Substitutions in a minibinder against Leptospira CH357_10710

The target was the UPF0310 protein CH357_10710 from Leptospira, possibly a single domain of it.

Target sequence: MSRYWIVVASKEHSLLGMSQGIVQACHGKKAPLARMKKGDWVLVYSSKEVFGSKIPYRKFTSLGQIEDDSAYSFQMSPDFCAFRRSVKYFPVQETDIFPLIDSLEFIQNKKSWGFPFRFGFLEIGSEDFGLISKRMGLNVQGQNIQIR

Starting binder sequence: NEKEIAELEDKVFFMQMYLSPFEYYDDMYEELIEDGDYERAAIVERELEEGKESREAAERALAELQRQLAEKRRQ

The two are predicted to dock like this:
């Protein structure tokens, strides 16, 4: 029922998005956020801690559920528009991807494990979400969450 | 002044989020080349080329916003 998504952003932007209750599409491709439905889960993967850094970080840094019914456009200026979704973020801890690489089904080529992230987002299965969210300490007590 | 700083900070956040995938594509391209995966490297290179003009415009806009933010913070 619920679908599971990964979005790519630096850690600083993952935390800013969390503080604002949003996630933003990366570069003008509207379809990713438009396919997400209320109740879907979103993980933010951060390949770096801060924008512009050359130092790898490679951690999942925030986790939430889509709260709105549809993506909305946010017009920053006449030249720049992006899509956003409202997100209810959960208290979690970040987790390194390296211990998970061999276990994650969405990573088919372990030598090129970063390739699935090439569009700045992807859909994953419930088992992969379960592996990641468990390490992040997601507490689902008292919630009827369909994690397959 | 505080309102103006907050508005500029929000715009910088927007633009950095807009640019983040291109930084990731750069890193991925380099890794694929180092690994000899030229087929996948070509896919990533096409994405970089298709977004080149949009990326350059966003980089100029970010630089200008950062200049304005620094100026406002000095006031």
């Amino acid at each position: 029922m619920s679908r599971y998504w990964i979005v790519v952003a630096s850690k600083e932007h993952s935390l800013l998005g969390m503080s604002q209750g949003i996630v933003q599409a990366c570069h003008g491709k509207k379809a990713p956020l438009a396919r997400m439905k209320k109740g879907d889960w979103v993980l933010v993967y951060s390949s770096k801690e801060v924008f512009g850094s050359k130092i790898p970080y490679r951690k999942f840094t925030s986790l939430g559920q889509i709260e709105d019914d549809s993506a909305y456009s946010f017009q920053m200026s006449p030249d720049f528009c992006a899509f956003r979704r409202s997100v209810k973020y959960f208290p979690v801890q970040e987790t390194d991807i390296f211990p998970l690489i061999d276990s994650l089904e969405f990573i088919q080529n372990k030598k090129s494990w970063g390739f699935p992230f090439r569009f700045g987002f992807l859909e994953i299965g419930s088992e992969d979400f379960g592996l990641i969210s468990k390490r992040m300490g997601l507490n689902v007590q008292g919630q009827n969450i369909q994690i397959r | 002044n505080e309102k103006e700083i907050a508005e500029l900070e929000d715009k910088v956040f927007f633009m950095q989020m807009y640019l983040s995938p291109f930084e990731y594509y750069d890193d991925m391209y380099e890794e694929l080349i180092e690994d000899g995966d030229y087929e996948r490297a070509a896919i990533v290179e096409r994405e970089l080329e298709e977004g080149k003009e949009s990326r350059e415009a966003a980089e100029r806009a970010l630089a200008e916003l950062q200049r304005q933010l620094a100026e406002k913070r000095r006031q």

All structures and binding outcomes here were predicted computationally, and none has been measured.

Relative to the starting sequence, Ala57Trp weakened the predicted association with the target. Ala57, on the binder's second helix, had only grazed target Phe80, whereas the tryptophan packed against it. Binder Phe14 and Tyr18 changed their contacts, and binder Glu47 lost its salt bridge to target Lys29. Accommodating the large indole may have disturbed the wider fit.

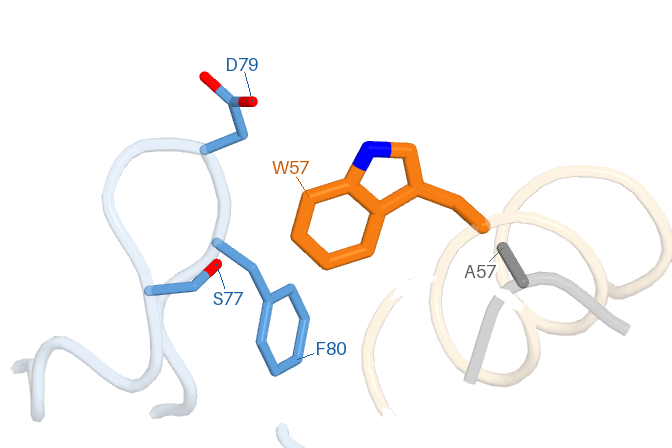
Ala57Trp is shown with the old side chain in gray, the new one in orange, and target Ser77, Asp79 and Phe80 in blue. Only one of the repeated predictions is pictured each time, with dashes for its possible hydrogen bonds; the description keeps to bonds found in a majority of the models.

Ala58Met, set against the same parent sequence, came out weaker in predicted binding. The alanine already rested on target Phe80, and methionine reached no additional partner. As at position 57, I would infer that the second helix had little use for extra bulk beside this ring. Both alanines stayed.

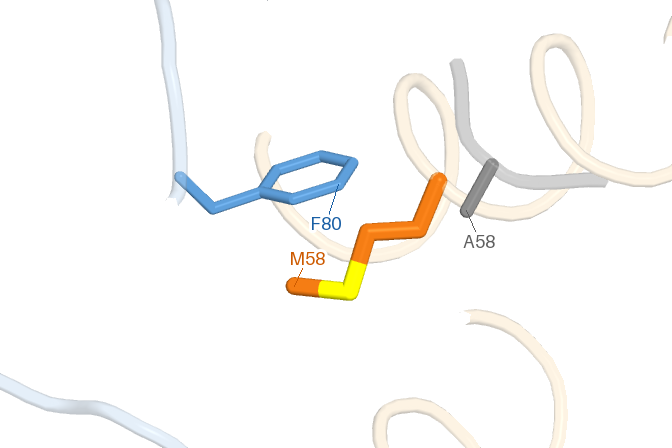
Ala58Met is shown with target Phe80.

With Tyr25Arg, predicted affinity for the target improved greatly, and this variant became the parent sequence. On the first helix, arginine did what tyrosine had done, hydrogen bonding to the backbone of target Arg118 and lying against that residue and target Phe119. Nearby, binder Leu-sized Met28 gained contact with target Gly114, and binder Glu47 with target Arg118. A flexible chain ending in a guanidinium may serve a backbone carbonyl better than a rigid phenol does, although the contacts alone did not explain so large a gain. Binder Phe14 lost contact with target Phe80 and Cys81, just as in both weaker variants, so that loss was a poor guide to the outcome.

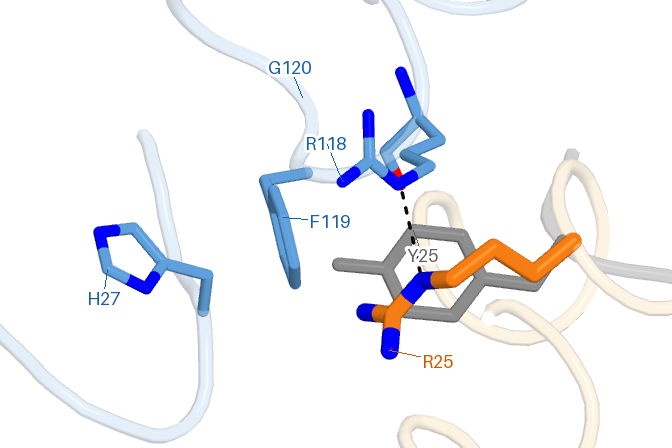
Tyr25Arg is shown with target His27, Arg118, Phe119 and Gly120.

The predicted binding outlook for Tyr18Ile was neutral. The tyrosine, on the first helix, had lain against target Cys26, Met76 and Phe80, while isoleucine merely brushed Met76. Binder Ala57 and Ala58 also lost touch with target Phe80. That packing apparently mattered less than its extent suggested, but with nothing gained, Tyr18 stayed.

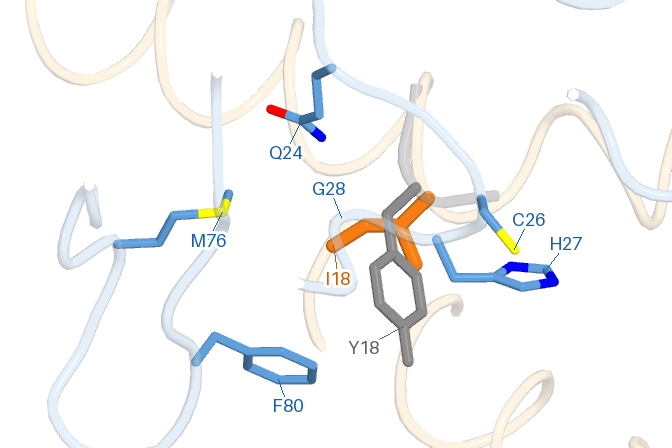
Tyr18Ile is shown with target residues including Cys26, Met76 and Phe80.

Met28Leu probably improved binding, according to the prediction, and was carried forward. Both side chains reached from the first helix to target Gly114, Phe115 and Arg118. Since the partners were unchanged, the benefit may have come from shape: leucine is branched and less flexible than methionine, and could cover this patch while giving up less freedom of movement.

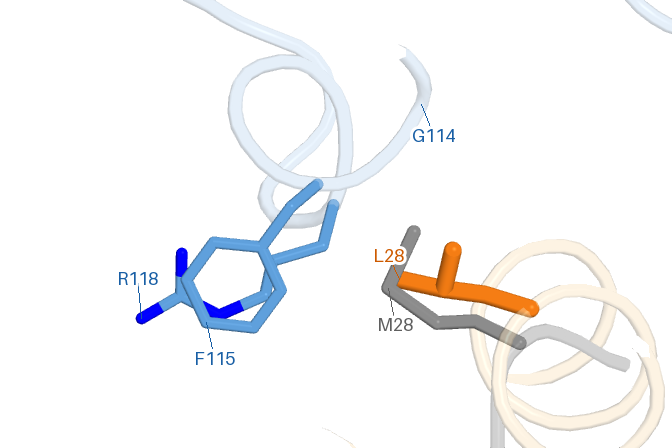
Met28Leu is shown with target Gly114, Phe115 and Arg118.

When Asp10Met was made, binding was expected to be comparable to that of the parent sequence. The aspartate, early in the first helix, had touched target Phe74 and formed a salt bridge with target Arg84. Methionine leaned on target Gln20 instead, perhaps an even trade, and was not kept.

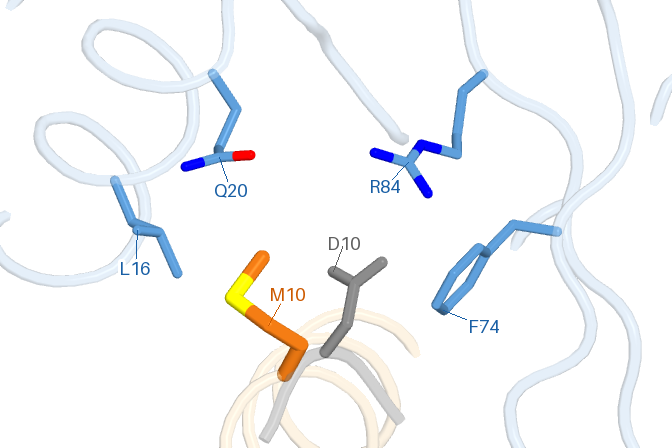
Asp10Met is shown with target Leu16, Gln20, Phe74 and Arg84.

Relative to the parent sequence, Glu31Gln did not appreciably alter the modelled association. Replacing the carboxylate with an amide reduced a salt bridge with target Arg58 to a glancing contact. Ion pairs often return little more than the cost of shedding their water, which may have been the case here. Glu31 remained.

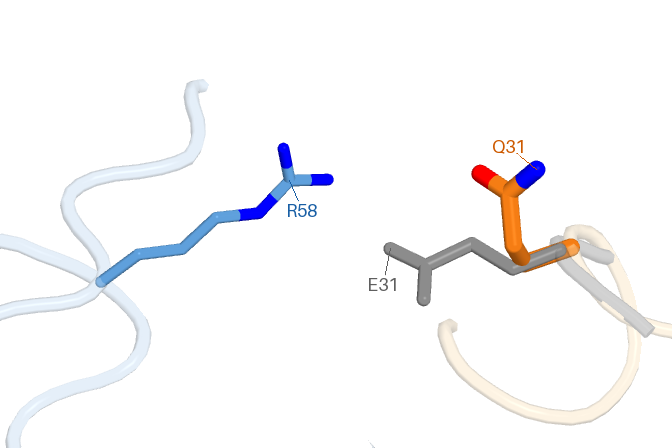
Glu31Gln is shown with target Arg58.

Ser20Thr, compared with the parent sequence, gave stronger predicted binding and was retained. The serine, midway along the first helix, had scarcely reached target His13 and Phe51, whereas threonine packed against Val8 on a target strand. No contacts changed elsewhere, so a plausible reading is that the added methyl group filled a small hydrophobic gap.

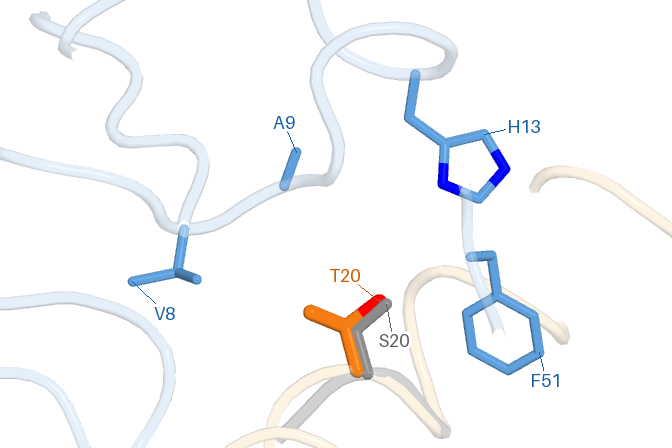
Ser20Thr is shown with target Val8, Ala9, His13 and Phe51.

With Asp35Ile, computed affinity held at about the level of the parent sequence, which now carried Arg25, Leu28 and Thr20. The aspartate, near the end of the first helix, had just skimmed target Lys111. Isoleucine settled against target Lys111 and Ser112, but this polar loop presumably offered little reward for a hydrophobic side chain. The substitution was set aside.

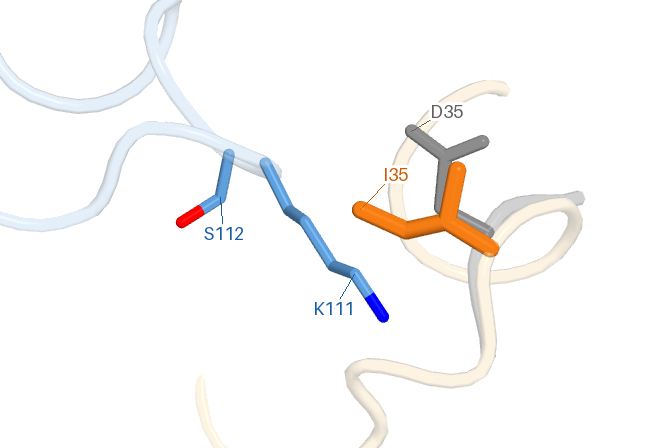
Asp35Ile is shown with target Lys111 and Ser112.

For Tyr18Met, the modelled outlook for binding was neutral, and the tyrosine stayed. In this parent sequence Tyr18 packed only against target Phe80; methionine kept that contact and added target Cys26, while binder Met15 lost target Met76. Together with the isoleucine result, this suggested that position 18 did not require an aromatic ring.

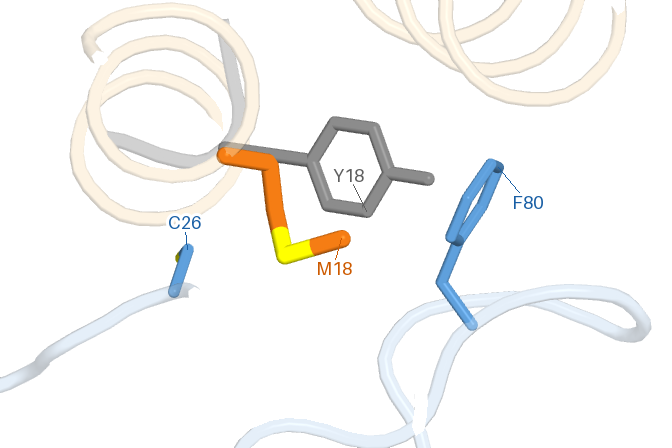
Tyr18Met is shown with target Cys26 and Phe80.

Phe14Asp probably made no difference to predicted binding, despite the sharp change in chemistry. The ring had extended from the first helix onto target Gln24, Met76 and Ala82. Aspartate hydrogen bonded to target Gln24, touched target Phe74 and Ala82, and formed a salt bridge with target Arg84. This mixed surface seemed able to accept polar pairing in place of hydrophobic packing. Phe14 was kept.

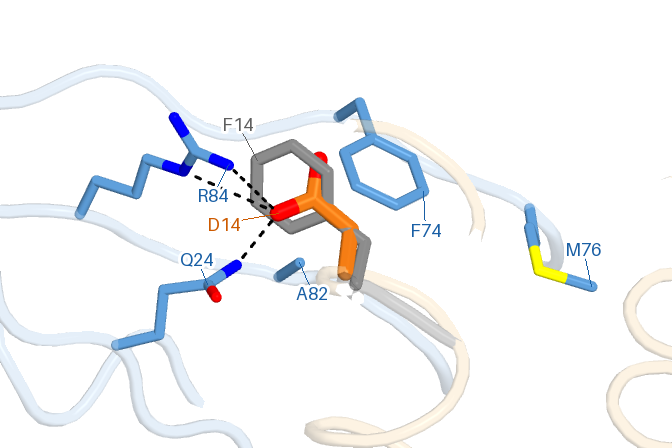
Phe14Asp is shown with target Gln24, Phe74, Met76, Ala82 and Arg84.

When Glu31Lys was introduced, predicted binding was again comparable, and the parent sequence stood. Lysine gave up the salt bridge to target Arg58 and found no lasting partner. Since neither neutralizing nor reversing the charge mattered, that bridge probably contributed little.

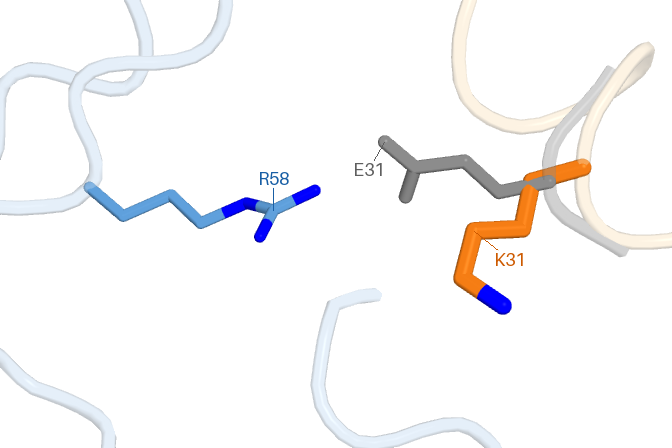
Glu31Lys is shown with target Arg58.

Relative to the parent sequence, Asp27Ala left the predicted association essentially unchanged and was not adopted. The aspartate had formed salt bridges from the first helix to target Lys48 and Lys54, while alanine made no persistent contact. Both lysines lay in a loop, where mobility and solvation may have limited the value of pairing with them.

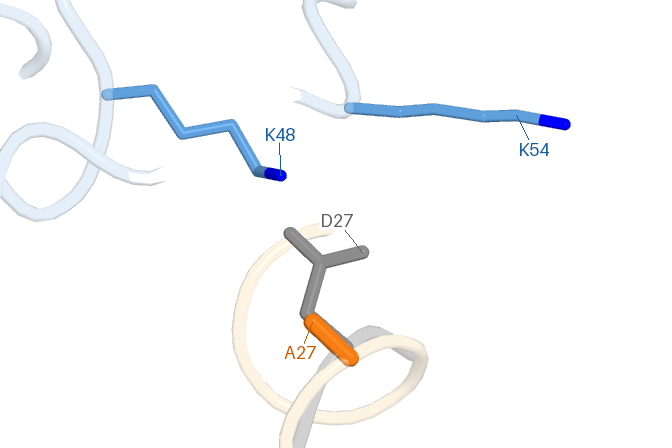
Asp27Ala is shown with target Lys48 and Lys54.

Val44Leu and the parent sequence were about equivalent in computed binding. On the second helix, leucine preserved the valine's packing against target Phe115 and also reached target Arg118, but binder Leu28 lost its own contact with that arginine. One side chain seemed simply to take over from another, and Val44 remained.

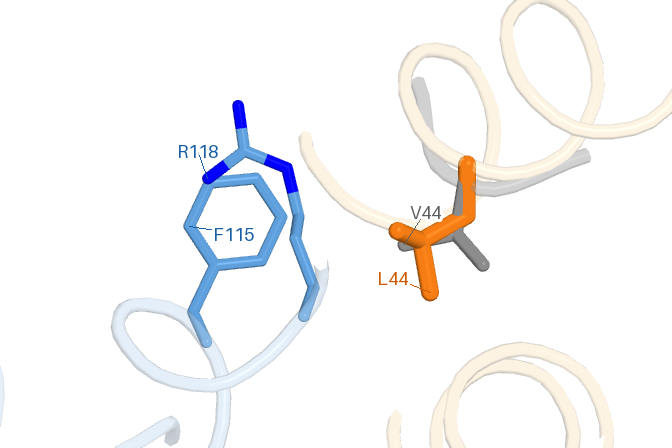
Val44Leu is shown with target Phe115 and Arg118.

With Asp10Gln, predicted affinity was maintained. The salt bridge to target Arg84 gave way to a hydrogen bond with target Gln20. Like methionine before it, the longer neutral side chain changed partners without evident benefit, so Asp10 stayed.

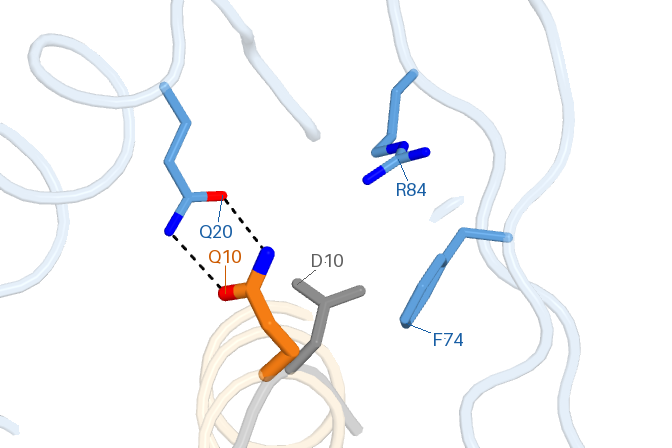
Asp10Gln is shown with target Gln20, Phe74 and Arg84.

The expected effect of Gln16Ile on binding was neutral. The glutamine, on the first helix, had packed against target His13 and Phe51 and hydrogen bonded to the histidine; isoleucine kept only the packing. Binder Phe13 gained contact with target Gly17 and Gln20, while binder Met17 lost target His13. The substitution was not carried forward.

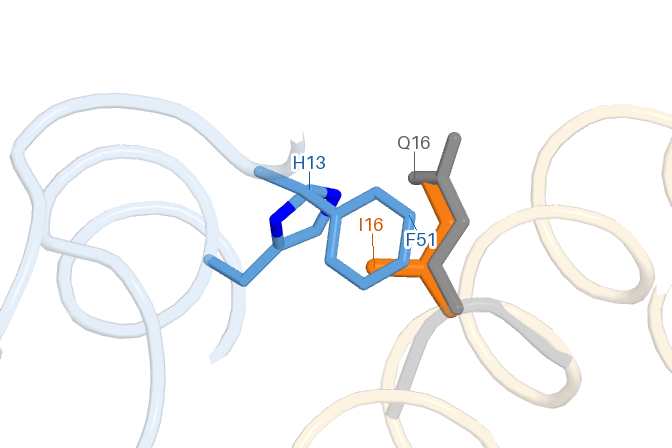
Gln16Ile is shown with target His13 and Phe51.

Gln16Leu probably made no difference to modelled binding either, and the glutamine stayed. Leucine likewise lay against target His13 and Phe51 without the hydrogen bond, this time with no changes elsewhere. Either that bond was worth little or hydrophobic contact made up for it.

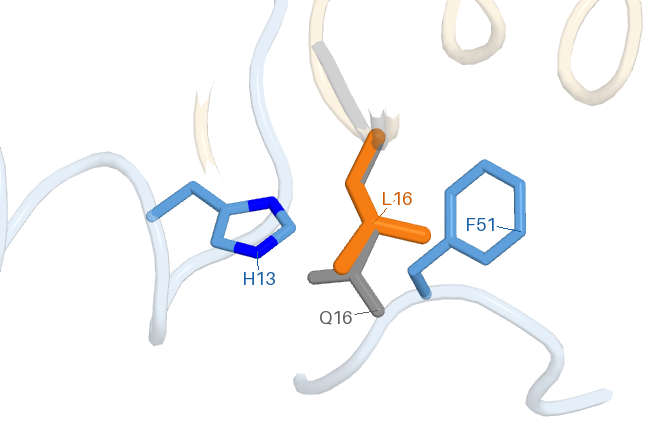
Gln16Leu is shown with target His13 and Phe51.

The best design overall was Ser20Thr + Tyr25Arg + Met28Leu, predicted to bind far better than the starting sequence and with a confidently modelled interface.

Final binder sequence: NEKEIAELEDKVFFMQMYLTPFEYRDDLYEELIEDGDYERAAIVERELEEGKESREAAERALAELQRQLAEKRRQ

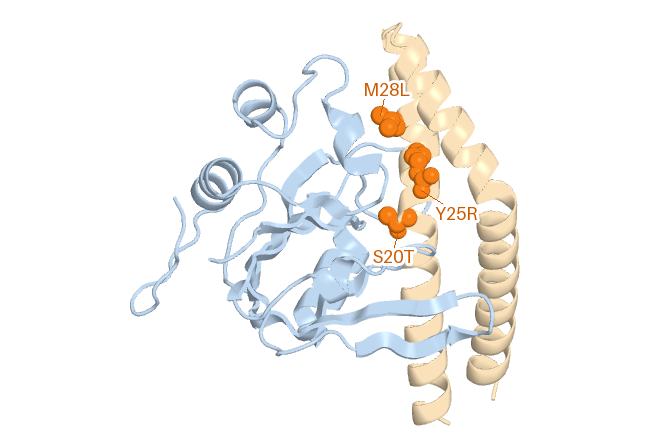
The whole final complex is shown with the target in pale blue, the binder in pale orange, and the side chains that differ from the start as orange spheres.

The predictions favored a binder whose first helix carried most of the interface, with the gains coming from positions 20, 25 and 28. Arginine at 25, against the backbone of target Arg118 and beside target Phe119, made the largest difference. Leucine was preferred to methionine at 28, over target Gly114, Phe115 and Arg118, and threonine to serine at 20, against target Val8. Around them, binder Phe13 and Met17 covered target His13, binder Glu23 paired with target Lys48, and binder Tyr24 hydrogen bonded to the backbone of target Gly114. From the second helix, binder Arg40 and Ile43 helped cover target Phe115. These surrounding residues were never varied, so their importance rested on the modelled contacts alone.

The predictions disfavored bulky replacements for the alanines at 57 and 58, facing target Phe80. They were largely indifferent to the alternatives tried at 14, 16 and 18, to removing the salt bridges at 10, 27 or 31 individually, and to adding hydrophobic contact at 35 or 44. On this evidence, they favored keeping side chains small where the second helix passed target Phe80 and refining the fit against target Val8 and the stretch from Gly114 to Phe119.